The starting design was a nanobody directed at the protein component of ribonuclease P from Moraxella atlantae, where it sat against a mostly helical surface.

Target sequence: MQLSHRRFTKAQRLLTAQDFKQVFDHTAFKVHTTHLLFFVRVRHDQNAPNRLGLAIAKKKIKRAHERNRLKRLLREYFRQYQAQLPCAVEMAVIAKQDVSSCDNANLLAQIAQAFEQITRKSLKMQRSNV

Starting design: EVQLVESGGRLVRTGGSLRLSCAASGRTSSIIMTGWFRQAPGKEREVVAAIVIRIGYTWHADFVKGRFTISRDNAKNTVYLQMNSLKPEDTAVYYCAAVGLGGDTDQFPYWGQGTQVTVSS

Co-folded model of the target and the binder:
Amino acid sequence: MQLSHRRFTKAQRLLTAQDFKQVFDHTAFKVHTTHLLFFVRVRHDQNAPNRLGLAIAKKKIKRAHERNRLKRLLREYFRQYQAQLPCAVEMAVIAKQDVSSCDNANLLAQIAQAFEQITRKSLKMQRSNV
Amino acid sequence: EVQLVESGGRLVRTGGSLRLSCAASGRTSSIIMTGWFRQAPGKEREVVAAIVIRIGYTWHADFVKGRFTISRDNAKNTVYLQMNSLKPEDTAVYYCAAVGLGGDTDQFPYWGQGTQVTVSS
């Protein structure tokens, strides 16, 4: 039987327009990279799962395979990294520009840097007695 | 700052194997991701593989899939590239490069000097 290391379940997704609105309206902080912008909400219920939402607009990345490449990297990385997060968060990710000139290593570098910044900023909020 | 030194490049026959090493020194705790790149004469530099240091996430380019494996030894601050089933088209200078915690960057700011790999027929 093949083992699934990490699944990306419905409970770990921002699924509805209302889900995204809650993140945008209650953003605790933002993280920028060259191609990406992360909006991060700290969840009230710290026992709830972390959630990821991808709002990768066709207007920004016209080719479907490029949007799917980015989404796959983000979902896979989120599944593996989320145990490192110091608190329960929701994050919504948008593309700032097309990624066709950016290979997988460069996209991965941006994603890894962003998640390190999210961890760092989340720790600061814990230390300030949120 | 971070310093990177590659080693292990040499002449090998087609079908042979090599292991490259990338030793990091300096502010190594700031390294987030290390990658292997290569540049053949007359060609653009291209990414071969990458590893995220904290979680061990690896990525390999399609042209080396199943033949090359990136790995790490965090105790030694060293990243490796195991290269198997080598072909003449793998002939290149191989560089390691790293990304750190600072700044918003889509580039690898730290580079080694390179190590030559030559694969003969």

All structures and binding effects described here came from computation rather than measurement. Residues are numbered sequentially along each chain, not by an antibody scheme.

In the binder's CDR2 loop, V52, I55 and Y57 covered a patch that included target Y77, Q80, Y81 and L108, while R54 formed a salt bridge with target E116. From CDR1, I32 and M33 lay along the target helix bearing L108, A109, A112 and Q113. CDR3 reached the same helix and the target's loop residue T34. Each variant was made from the running best, initially this design, and compared with it.

The first variant changed F to R at position 108 of the binder, in CDR3, where the phenylalanine had grazed target A105 and N106. This edit, when placed in the running best, seemed inconsequential for predicted binding and was not kept. The arginine found no stable partner, and the ring's light contacts had probably contributed little.

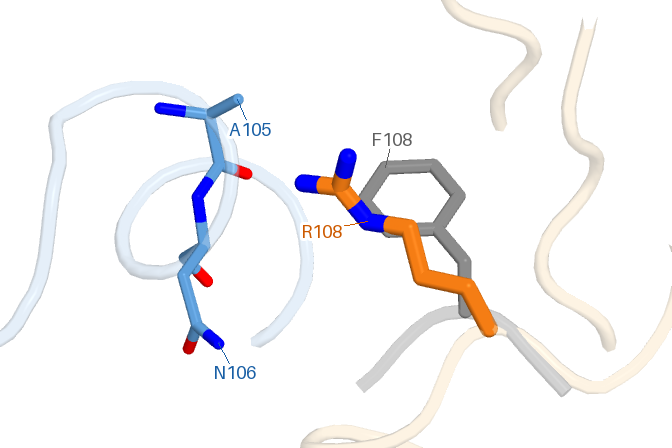
The edit F to R at position 108, with the old side chain in gray, the new one in orange, and target A105 and N106 in blue. Only one of the repeated predictions is pictured each time, with dashes for its possible hydrogen bonds; the text follows the consensus of the predictions, so the two can differ.

Next came Y to G at position 57 in CDR2. The tyrosine had hydrogen-bonded to target E76 and rested against E76, Q80 and L108. What the edit did, basically, was reduce predicted binding sharply, and it was dropped. Glycine only brushed target Q80. Binder W59 picked up target L108, but V52 lost it, and R54 lost target Q84. Removing the ring probably left a gap that its neighbours could not fill.

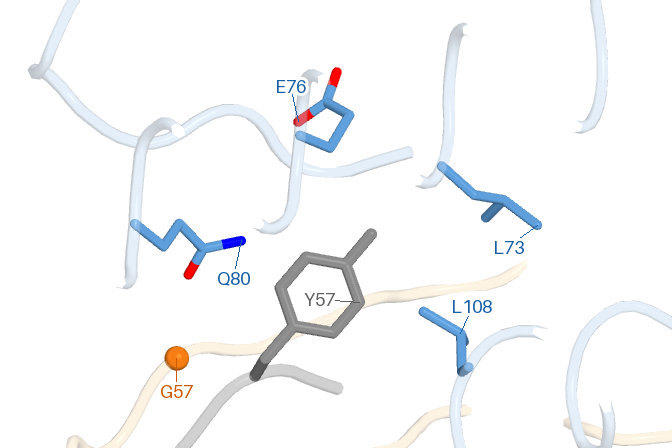
Y to G at position 57, beside target L73, E76, Q80 and L108.

Another variant combined Y to K at position 57 with L to R at position 101, replacing both that tyrosine and a CDR3 leucine that had touched target E116 and R120. This form was predicted to grip the target far less tightly and was set aside. It could not be placed reliably, so its contacts were unknown. Lysine may have suited the ring's site poorly, or arginine may have repelled target R120, but the effects could not be separated.

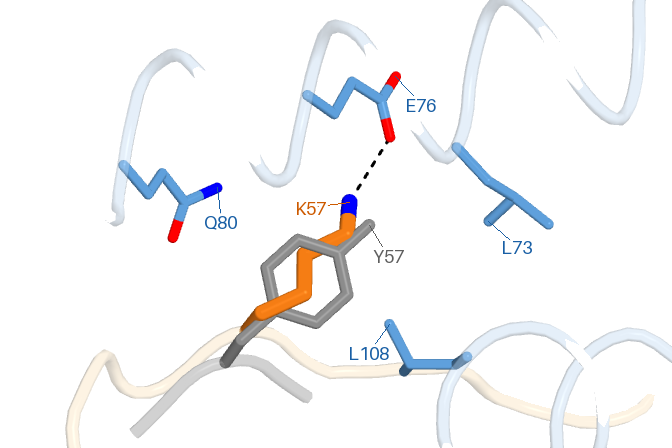
Y to K at position 57, with target L73, E76, Q80 and L108.

The edit V to M at position 52 replaced a CDR2 valine nestled against target Y77, L108 and A112. It appeared unfavorable to modelled binding, and valine stayed. Methionine still met Y77 and L108 but lost A112. Although binder W59 gained target L108, R54 lost target Q84 and L101 lost target R120. The longer side chain may have fitted badly enough to shift the surrounding interface.

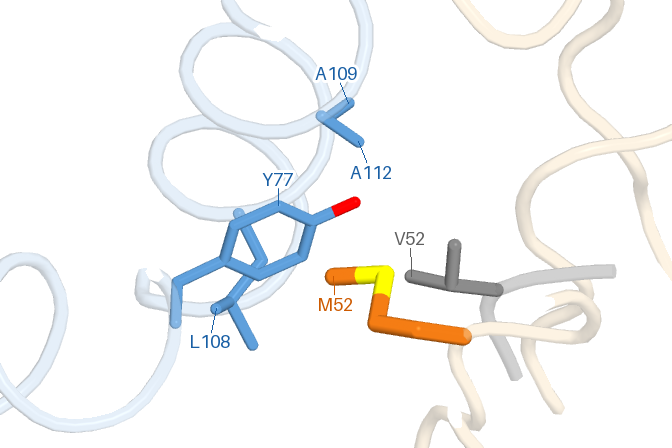
V to M at position 52, among target Y77, L108, A109 and A112.

In CDR3, G to A at position 103 added a methyl group to a residue in slight contact with target Q113. This basically left predicted binding as it was, and it was not carried forward. The alanine's backbone hydrogen-bonded to Q113, while binder D106 lost contact with target T34, so gain and loss may have cancelled.

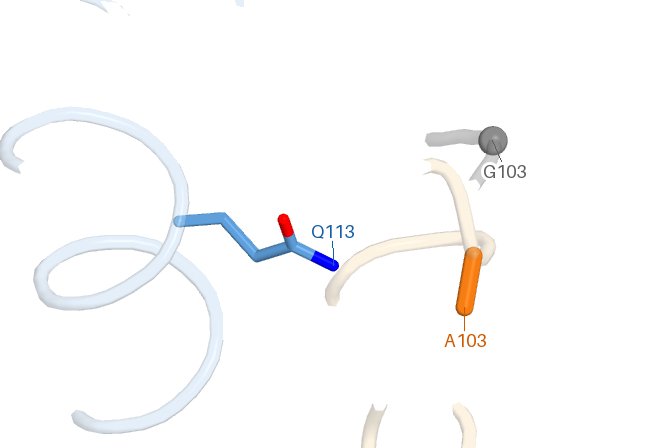
G to A at position 103 near target Q113, with the old binder laid onto the new pose.

Y to R at position 57 was then paired with G to L at position 103. The tyrosine had lain against target E76, Q80 and L108, and the glycine had skimmed Q113. This form was expected to hold the target far more loosely and was discarded. With no dependable pose, contacts could not explain the result, though it fitted the earlier cost of losing the ring.

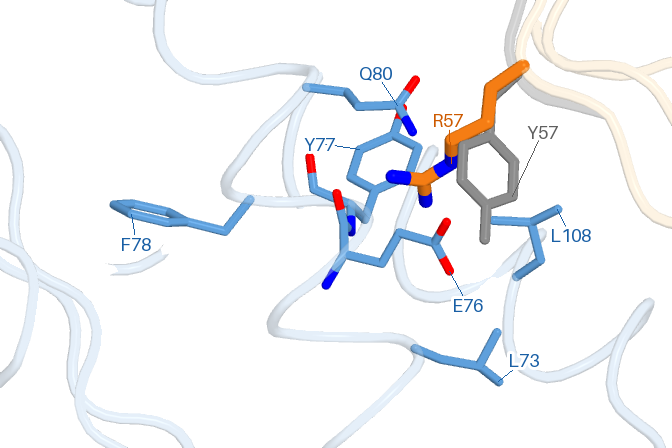
Y to R at position 57, laid onto the earlier design's pose, with target L73, E76, Y77, F78, Q80 and L108.

Two CDR3 edits came together in G to A at position 100 and T to P at position 105. The glycine's backbone had hydrogen-bonded to target Q113, and the threonine had lightly touched T34, Q110 and Q113. The pair seemed to make little difference to computed binding, and neither was kept. Alanine made no lasting contact, but proline settled against target Q110 and Q113, and binder D106 gained a hydrogen bond to Q110. The exchange was perhaps roughly even.

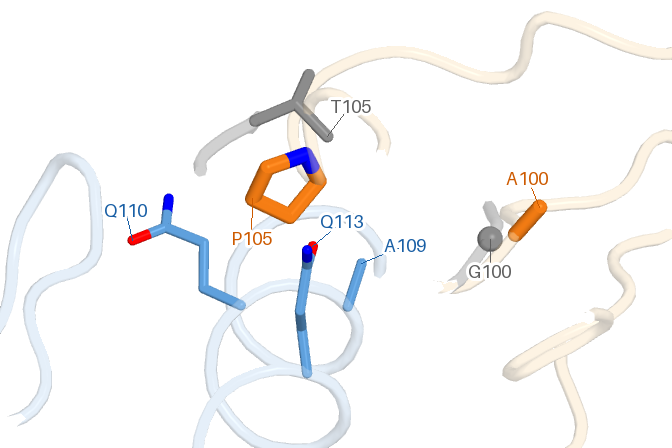
T to P at position 105 and G to A at position 100, with target A109, Q110 and Q113.

The edit I to S at position 55 replaced a CDR2 isoleucine lying among target Y77, Q80, Y81 and Q84. Its effect was a large drop in predicted binding, so isoleucine remained. The variant's placement was uncertain, but a small polar serine would plausibly cover the two tyrosine rings much less well than a branched hydrocarbon.

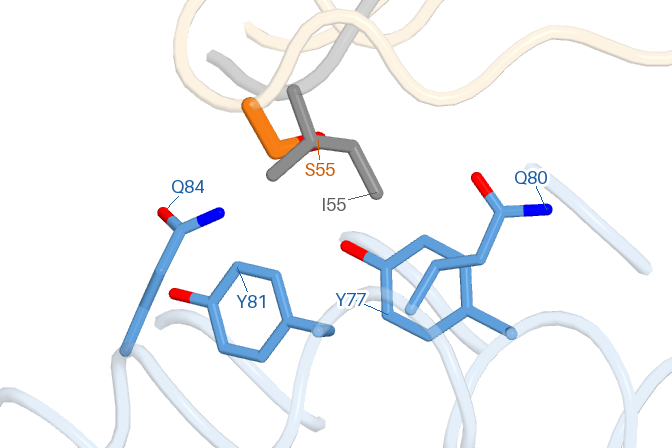
I to S at position 55, with target Y77, Q80, Y81 and Q84.

With Y to N at position 57, a short amide replaced the ring that had met target E76, Q80 and L108. The asparagine form had a far weaker predicted grip and was not kept. No trustworthy pose emerged, but the outcome suggested that the ability to hydrogen-bond could not substitute for a broad packing surface.

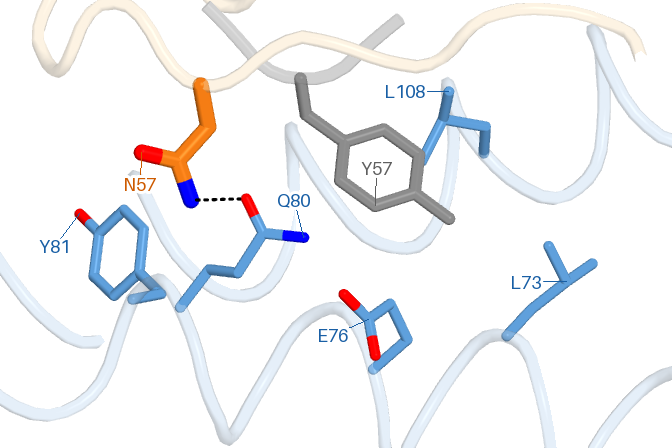
Y to N at position 57, near target L73, E76, Q80, Y81 and L108.

Another variant joined M to K at position 33 with T to N at position 105. The CDR1 methionine had rested on target L108 and A109, and the CDR3 threonine had grazed T34, Q110 and Q113. Together the edits appeared strongly unfavorable to predicted binding, and both were dropped. The new contacts could not be assigned with confidence. A charge against that nonpolar patch was a plausible cause, although neither edit was tested alone.

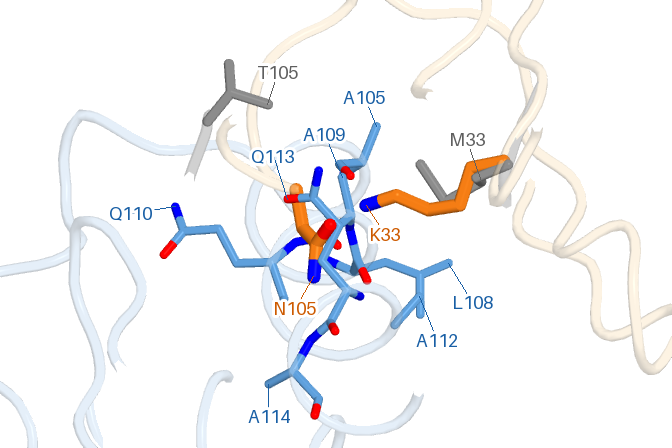
T to N at position 105 and M to K at position 33, laid onto the earlier design's pose, with target residues including L108, A109, Q110 and Q113.

Y to V at position 57 put a small branched side chain where tyrosine had spanned target E76, Q80 and L108. What this did was reduce modelled binding, leaving the running best unchanged. Valine reached only Q80, while binder R54 gained hydrogen bonds to target Y81 and Q84 and lost its packing against E116. The penalty was smaller than with glycine or asparagine, possibly because valine preserved some nonpolar bulk.

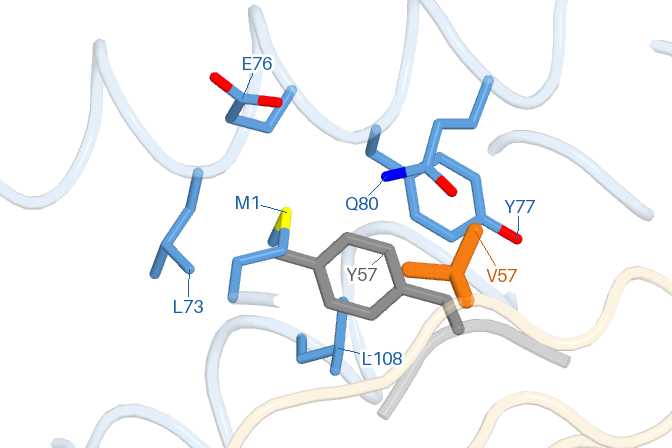
Y to V at position 57, with target residues including L73, E76, Y77, Q80 and L108.

The edit R to H at position 54 replaced the CDR2 arginine that had touched target Y81 and Q84 and formed the salt bridge with E116. The histidine form was predicted to grip less tightly and was set aside. Histidine touched and hydrogen-bonded to E116 but no longer reached Y81 or Q84. Both the length and the charge of arginine probably mattered.

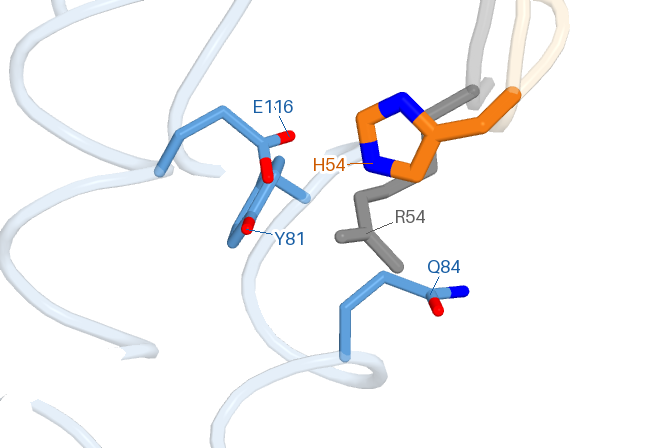
R to H at position 54, with target Y81, Q84 and E116.

Y to F at position 57 removed the hydroxyl from the tyrosine, a residue that had hydrogen-bonded to target E76 and also contacted Q80 and L108. The edit seemed favorable to predicted binding, and this variant became the running best. Phenylalanine gave up the hydrogen bond but kept the packing and added target Y77, while binder D106 lost target T34. The ring was apparently what this site valued, and it may have seated better without a polar group to bury.

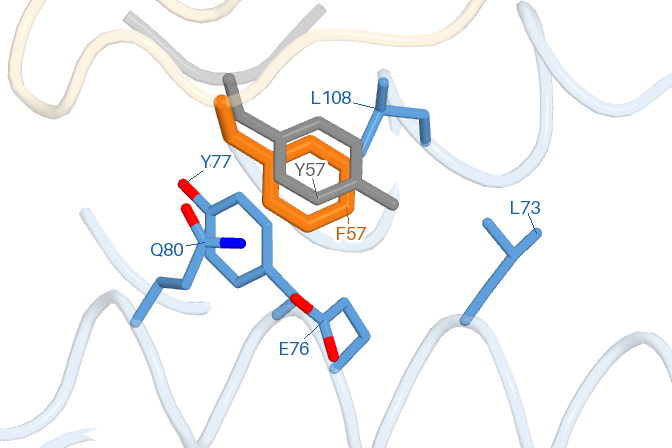
Y to F at position 57, with target L73, E76, Y77, Q80 and L108.

On that background, M to V at position 33 shortened the CDR1 side chain lying on target L108 and A109. What it did was boost computed binding, and it was carried forward. Valine kept both contacts. Binder V47 and A50 gained target D103 and A105, respectively, and R54 hydrogen-bonded to target Q84 while losing its packing on Y81. Binder I32 lost target A112 and E116. A compact nonpolar residue may have let the binder settle closer to one end of the helix.

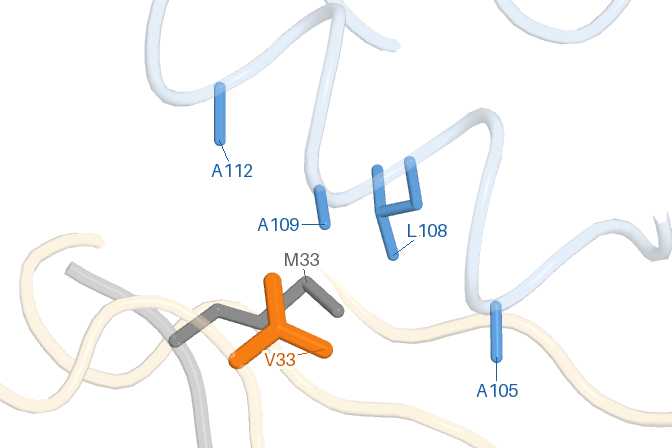
M to V at position 33, with target A105, L108, A109 and A112.

I to L at position 32 was then combined with G to S at position 103. In the running best, the CDR1 isoleucine had leaned on target Q113, which the CDR3 glycine only brushed. This form was predicted to grip more tightly and became the running best, with both edits. Leucine touched target A112 as well as Q113, whereas serine had no consistent partner. That pointed toward improved packing by leucine, but no variant isolated it.

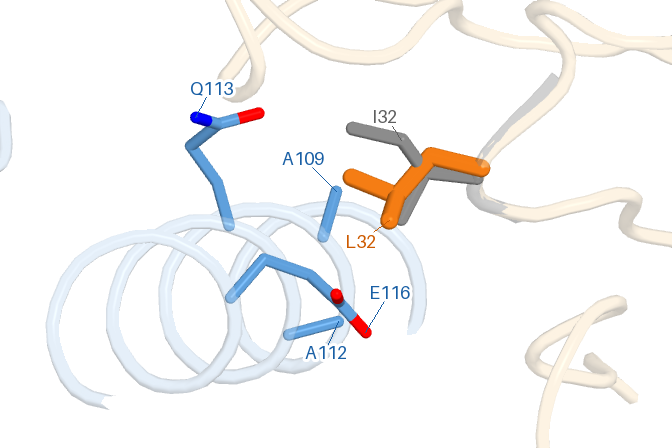
I to L at position 32, with target A109, A112, Q113 and E116.

T to H at position 105 replaced a CDR3 threonine that by then rested on target A109 and Q113. The edit seemed inconsequential for predicted binding and was not kept. Histidine held on to Q113 and traded A109 for Q110, suggesting room for different side chains there.

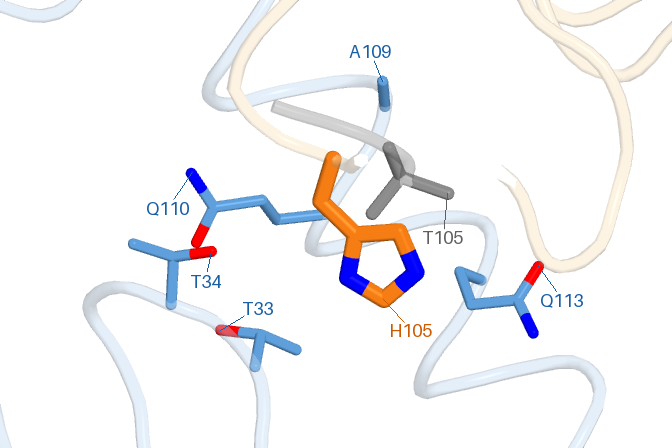
T to H at position 105, with target T33, T34, A109, Q110 and Q113.

The overall best design carried I to L at position 32, M to V at position 33, Y to F at position 57 and G to S at position 103. Its predicted binding was far better than that of the start, and its interface was modelled with confidence.

Final design: EVQLVESGGRLVRTGGSLRLSCAASGRTSSILVTGWFRQAPGKEREVVAAIVIRIGFTWHADFVKGRFTISRDNAKNTVYLQMNSLKPEDTAVYYCAAVGLGSDTDQFPYWGQGTQVTVSS

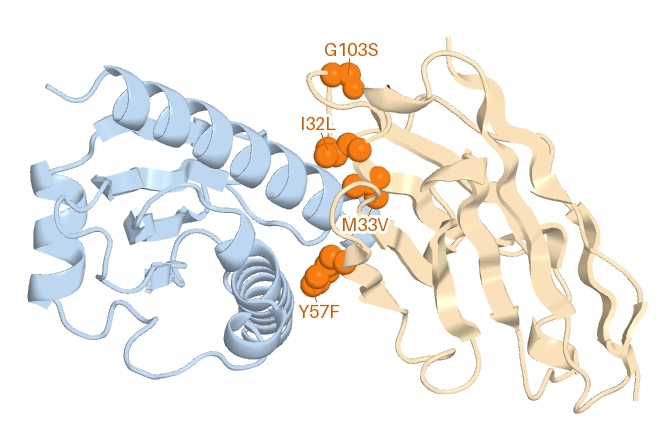
The whole final complex, with the target in pale blue, the binder in pale orange, and side chains that differ from the start as orange spheres.

Against this target, the predictions favored a closely fitted nonpolar core built around CDR2. They preferred phenylalanine at binder position 57, against target L73, E76, Y77, Q80 and L108, with isoleucine at 55 over target Y77 and Y81 and a compact valine at 52. Beside that core they favored a long, positive arginine at 54, paired with target E116. In CDR1 they preferred valine at 33 against target A109 and, less certainly, leucine at 32 against A112 and Q113. Binder positions 100, 103, 105 and 108 in CDR3 each tolerated some change. The predictions argued against losing the ring at 57, putting a small polar residue at 55, lengthening 52 or giving up the salt bridge at 54, and, on the evidence of paired edits only, against placing a positive charge at 33 or 57.